# Designing a minibinder against an iron ABC transporter substrate-binding protein

Target, from Enterobacteriaceae: MRLFFSLLILLSFFARATEPVQVFTDDLGRKVTVPAHPKRIVSLHDLDITIPLIELGVPPVASHGRTRPDGSHFIRSGALLTGVDFDNSSIAFIGTADIDIEAIVAAKPDLIITEPTP

Starting 64-residue minibinder: MRRIPVDDPDALARELAKLLPDVAFILFDPRTGKSVLLAVDDGGRAYLRDLARRRADDDDRDDD

Predicted starting complex, target first:
């Protein structure tokens, strides 16, 4: 029996056990445990989700965005409202009209947020 | 490479549930401040599809 592996596993488990979680109850009454302080949020809507997250000081690690005719990407109103855009941050672009599912997985999210409006 | 339309939350929830089963996927409506866990079962996906449909219809009706 390897005592050192048991100690390492216990230390990792305690670190995870001290990570705050919250019970979220949705509008259907369903309960789920989510991180109290999400670290790796993926946003599927630049204006309505990404901008508020930036203003709250918890920018997403990846975001839906817009594509200019020249092919460059931007967060709608991002530079104007927050000074933050793809080209001056670490936020990854994951799509405009079509979302790159593999880019979302690669971002290793702990929470994904979207909205009902196209 | 998989790309799914941003306005098809049912298809997004279905695929993301397969690939990230432990990650919560939340639909948040900034107009009402309400949020719904995008459930990865058939019932939850149907609810999210219906909710998105109702909100699109309300916006179109109010604009006209």

The site offers two stretches for backbone pairing, target Ala97 to Ile101 and Ile112 to Thr114. Around them lie hydrophobic target residues such as Leu44, Val105 and Leu111, and acidic ones such as Asp26 and Asp48.

All structures and binding outcomes here are computed, not measured. Each mutant is made from the incumbent, the best design so far, and compared with it. Swaps always refer to the binder.

## I4L+F25Y+F28M

How does I4L+F25Y+F28M affect the bound state? Its predicted stability is essentially unaltered, so the starting design stays. Binder Leu4 and Tyr25 keep their predecessors' contacts. Binder position 28 trades target Ile49 for Ile113 while holding its backbone hydrogen bond to Thr114.

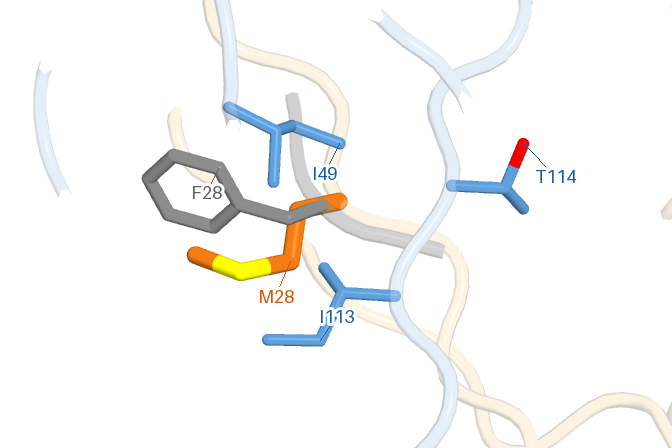
F28M near target Ile49, Ile113 and Thr114, with the old side chain gray, the new one orange and target residues blue. Dashes in these pictures mark polar contacts in a single prediction; the discussion ignores those that don't recur across predictions.

## R2N+A24F+F25I

Does R2N+A24F+F25I make a stronger binder, a weaker one, or neither? A weaker one, by prediction. The original residues engage target Ile101, Leu44, Ile112 and Thr114, but the mutant cannot be placed reliably, so contacts cannot explain the loss.

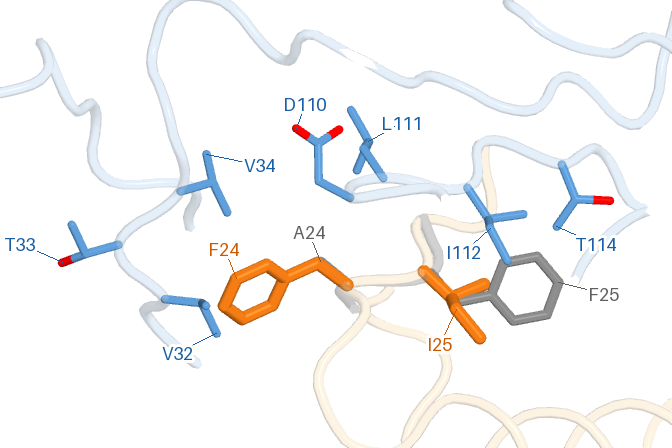
A24F and F25I near target Val32, Val34, Ile112 and Thr114.

## R2Q+I4L+P5H

How does R2Q+I4L+P5H change binding? It sharply erodes predicted binding. Binder Arg2 and Ile4 pair with target Ile101 and Ile99, whereas the mutant has no dependable bound arrangement. I4L also appears in a neutral mutant, which casts suspicion on the other swaps or the combination.

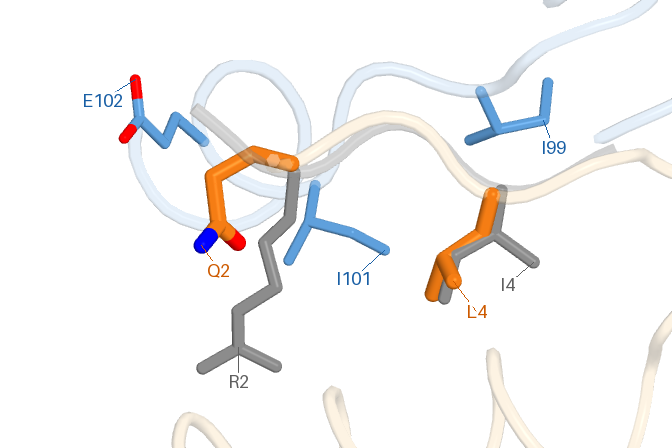
I4L and R2Q near target Ile99, Ile101 and Glu102.

## F25H+R31E+V36P

What's the likely effect of F25H+R31E+V36P? No real change in predicted binding. Binder His25 gives up target Leu44 but hydrogen-bonds to Thr114. Binder Pro36 meets target Phe24, and binder position 31 still has no lasting partner. The binder shifts, with gains at its Ala24 and Ile26 perhaps offsetting losses at its Ser35 and Leu37.

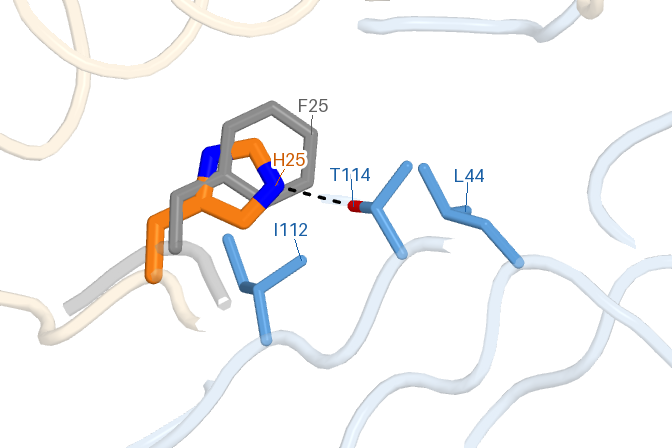
F25H near target Leu44, Ile112 and Thr114.

## I4V+A24P+A39P

Is binding preserved, improved or reduced by I4V+A24P+A39P? Greatly improved in the prediction, and this mutant becomes the incumbent.

Binder Pro24 keeps alanine's backbone bond to target Ile112 and adds packing against Val32, Val34 and Leu111. Its ring plausibly suits this hydrophobic patch while stiffening the loop. Binder Pro39 gains a backbone hydrogen bond to target Arg30, and binder Val4 keeps isoleucine's contacts.

Elsewhere, binder Leu12 reaches target Leu44 and Ile101, while target Asp48 exchanges contact with binder Pro30 for a salt bridge with binder Arg55. No single swap can take the credit.

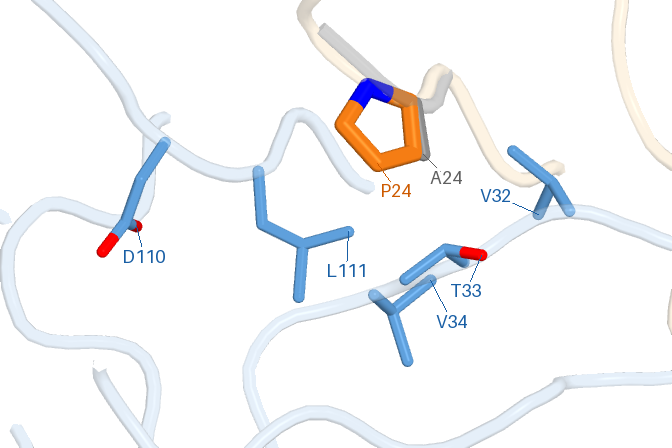
A24P near target Val32, Val34 and Leu111.

## P5A+D29F+P39I

What does P5A+D29F+P39I do to the bound state? It is predicted to be strongly destabilised. Binder Ile39 loses proline's bond to target Arg30, and the recently gained contacts of binder Leu12 and Arg55 vanish. Binder positions 5 and 29 keep their partners, so losing Pro39 is a plausible but unproven cause.

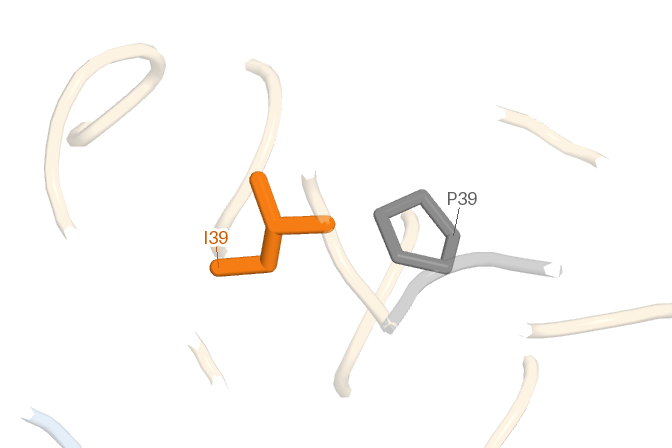
P39I, with no target residue close enough to draw.

## V23A+D29N+R61D

Is V23A+D29N+R61D stronger, weaker or unchanged as a binder? Weaker, as modelled. Binder Val23 spans target Pro109 through Ile112, but the smaller alanine reaches only Pro109, which may explain the loss. Binder Leu12 also leaves target Leu44, while the other swapped positions show no change in contacts.

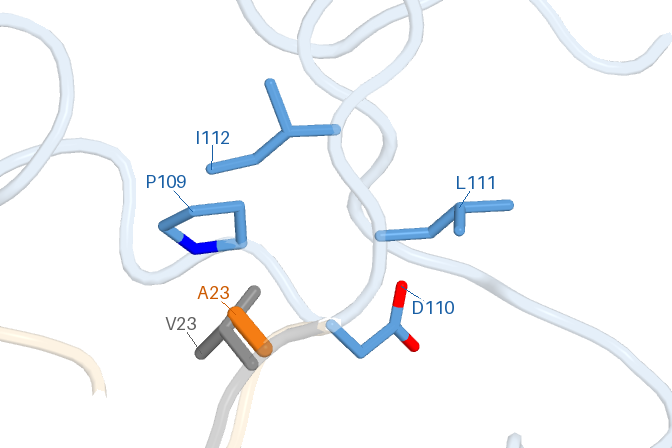
V23A near target Pro109, Asp110, Leu111 and Ile112.

## P24N+L27W+D63Q

Briefly, how does P24N+L27W+D63Q change binding? It erodes computed binding. Binder Asn24 hydrogen-bonds to the backbone of target Thr33 but loses Leu111, possibly a poor trade in a hydrophobic patch. Binder Trp27 keeps leucine's partners, and Gln63 has none. Despite some new contacts elsewhere, binder Arg3 loses its salt bridge to target Asp100.

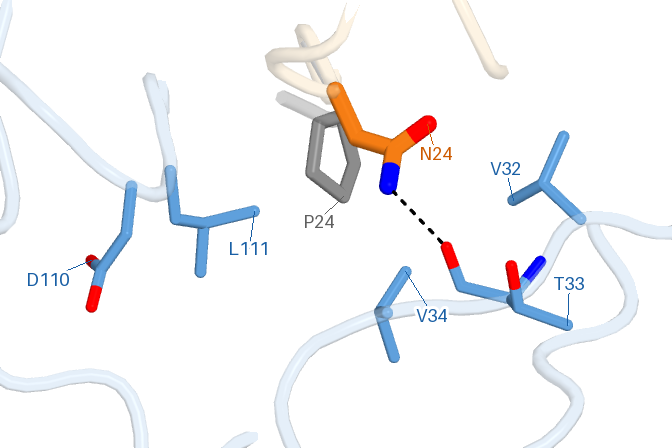
P24N near target Val32, Thr33, Val34 and Leu111.

## R3L+V6L+P24Y

What should we expect from R3L+V6L+P24Y? About the same predicted binding, so the incumbent stays. Binder Leu3 forfeits arginine's polar bonds to target Asp98 and Asp100, and binder Tyr24 loses target Leu111. The longer binder Leu6 reaches target Leu44 and His64, which may compensate.

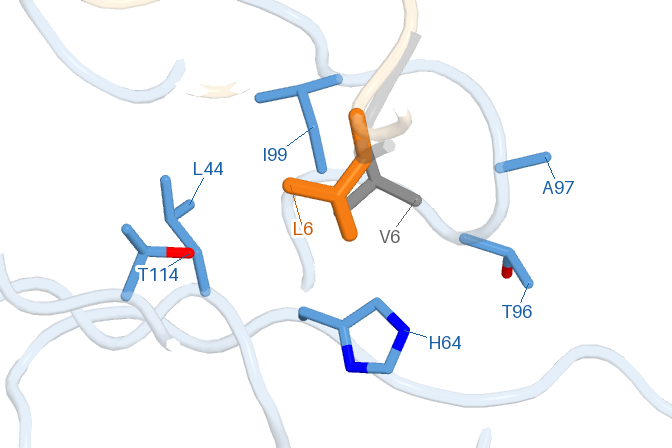
V6L near target Leu44, His64, Ala97 and Ile99.

## M1K+V4K+L27R

Does M1K+V4K+L27R preserve, improve or reduce binding? It reduces modelled binding. Both lysines keep the earlier contacts, but binder Arg27 loses target Glu115, and binder Arg2, Leu12 and Leu51 each shed a packing contact. Putting charges where hydrophobic side chains sat may be costly.

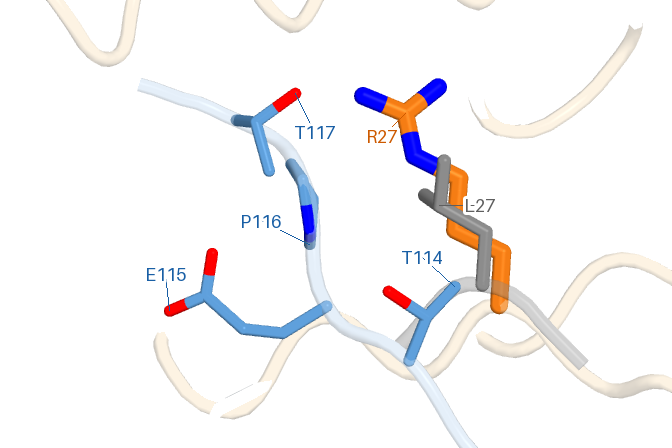
L27R near target Thr114, Glu115, Pro116 and Thr117.

## L27M+V36S+V40L

How does the bound state respond to L27M+V36S+V40L? It is destabilised in the prediction. Binder Met27 keeps leucine's partners, Ser36 settles against target Leu28, and binder Leu40 only grazes the surface. The cause may be indirect: binder Ile26 trades target Phe24 for Val34, and binder Arg55 loses its salt bridge.

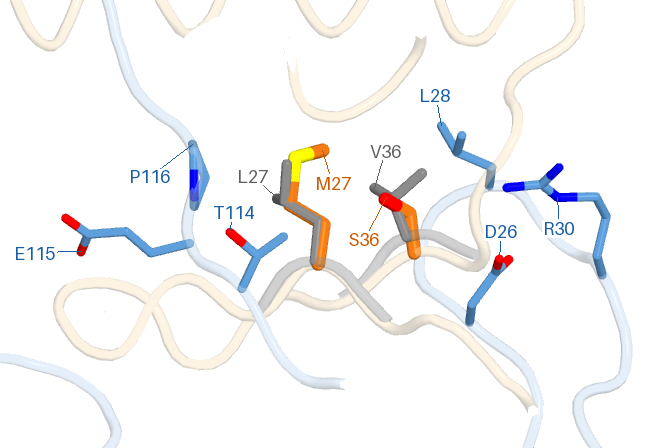
L27M and V36S near target Asp26, Leu28, Thr114 and Pro116.

## V6L+P24N+F25K

Where does V6L+P24N+F25K fall: stronger, weaker or no change? Predicted binding is weaker. Binder Phe25 covers target Leu44, Ile112 and Thr114, while lysine retains only Ile112. Binder Asn24 again loses target Leu111. The thinner hydrophobic packing may outweigh binder Leu6 reaching target His64.

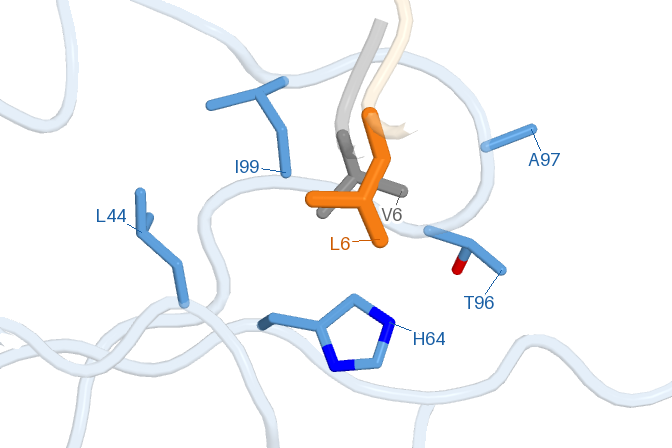
V6L near target Leu44, His64, Ala97 and Ile99.

## V4I+V6P+L37P

What does V4I+V6P+L37P do to binding? It severely erodes predicted binding. Binder Ile4 keeps valine's contacts, but Pro6 loses the backbone bond to target Ala97. Binder Pro37 loses the bonds to target Asp26 and Arg30, touching only Val32. Proline has no backbone NH to donate, a likely reason it fits poorly here.

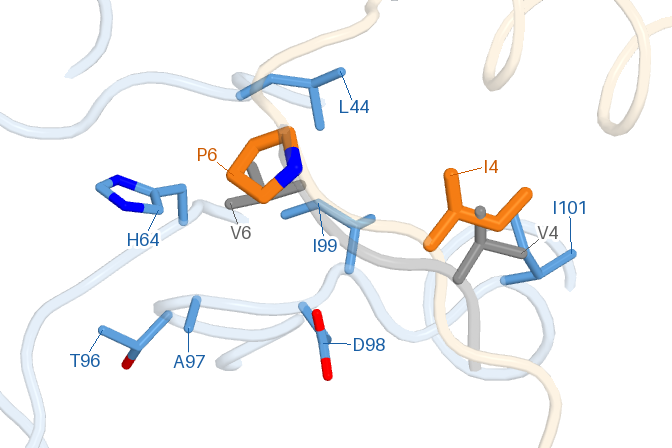
V6P and V4I near target Ala97, Asp98, Ile99 and Ile101.

## R3E+L20M+L51Y

What's the likely effect of R3E+L20M+L51Y? A loss in computed binding. Binder Arg3 forms a salt bridge with target Asp100, whereas glutamate loses it and sits near the similarly negative Asp98. The other swaps keep their contacts, pointing to charge reversal as the probable cause.

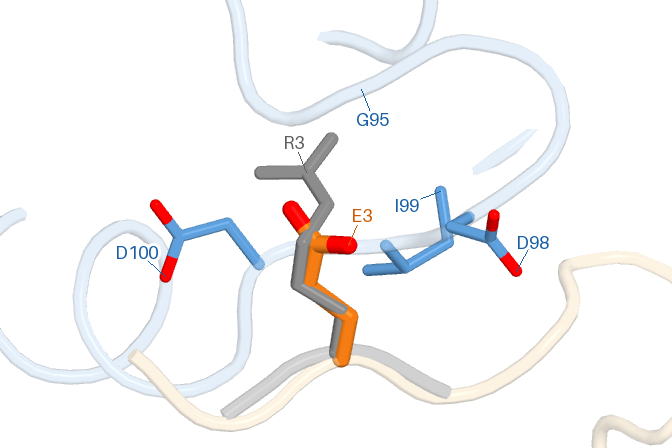
R3E near target Asp98, Ile99 and Asp100.

## M1R+V23T+A52L

Is binding preserved, improved or reduced following M1R+V23T+A52L? Improved, as modelled, making this the incumbent. Binder Thr23, similar in shape to valine, keeps the packing and adds a hydrogen bond to the backbone of target Pro109. Binder Leu52 rests on target Pro116, which alanine only brushes, while binder Arg1 stays peripheral. Binder Asp7 also reaches target Pro118. The swaps' individual contributions remain unresolved.

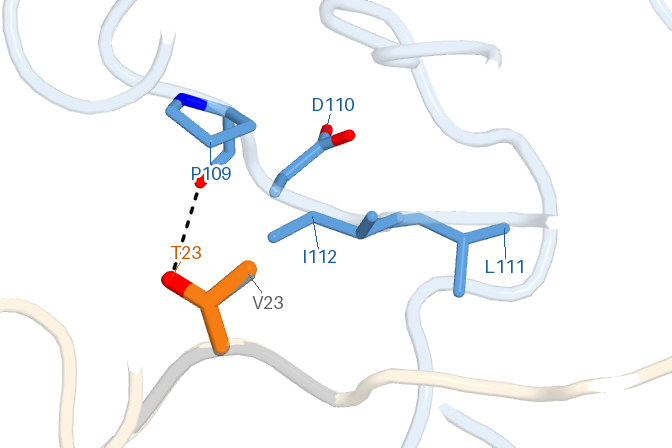
V23T near target Pro109, Asp110, Leu111 and Ile112.

## L19Y+L27R+G44K

How would you characterise the bound state after L19Y+L27R+G44K? Destabilised, by prediction. Binder Tyr19 adds target Ile101, and binder Arg27 keeps leucine's partners. Binder Lys44 contacts target Leu28 but brings positive charge near Arg30. That repulsion may contribute, along with packing lost at binder Leu12, Pro24 and Ile26.

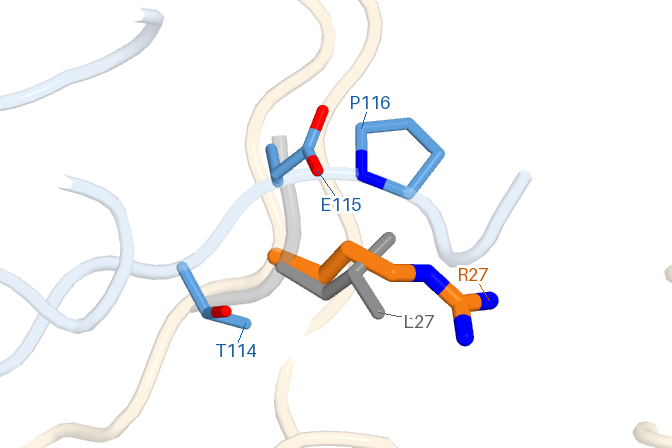
L27R near target Thr114, Glu115 and Pro116.

## What this target wants

The best design carries M1R+I4V+V23T+A24P+A39P+A52L and is predicted to bind far better than the start, with a confidently modelled interface.

Its sequence: RRRVPVDDPDALARELAKLLPDTPFILFDPRTGKSVLLPVDDGGRAYLRDLLRRRADDDDRDDD

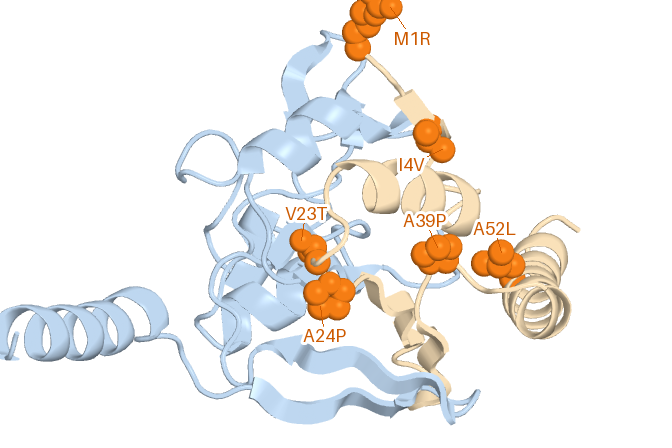
The whole complex, with the target pale blue, the binder pale orange and side chains that differ from the start as orange spheres.

The predictions favor backbone pairing from binder positions 2, 4 and 6 to target Ile101, Ile99 and Ala97, and from binder positions 24, 26 and 28 to target Ile112 and Thr114. Binder Leu37 and Pro39 add backbone bonds to target Arg30.

Around this framework, they favor hydrophobic side chains at binder positions 4, 6, 12, 16, 25 to 27 and 37, with Arg3 facing the target's aspartates, although Leu3 and His25 each appear in a neutral mutant. Binder Pro24, Pro39, Thr23 and Leu52 accompany the predicted gains, though none is tested alone.

They disfavor proline at binder positions 6 and 37, where backbone bonds are lost, as well as alanine at 23, asparagine at 24 and positive charge at 25 or 27. They also argue against placing like charges beside target Asp98 or Arg30.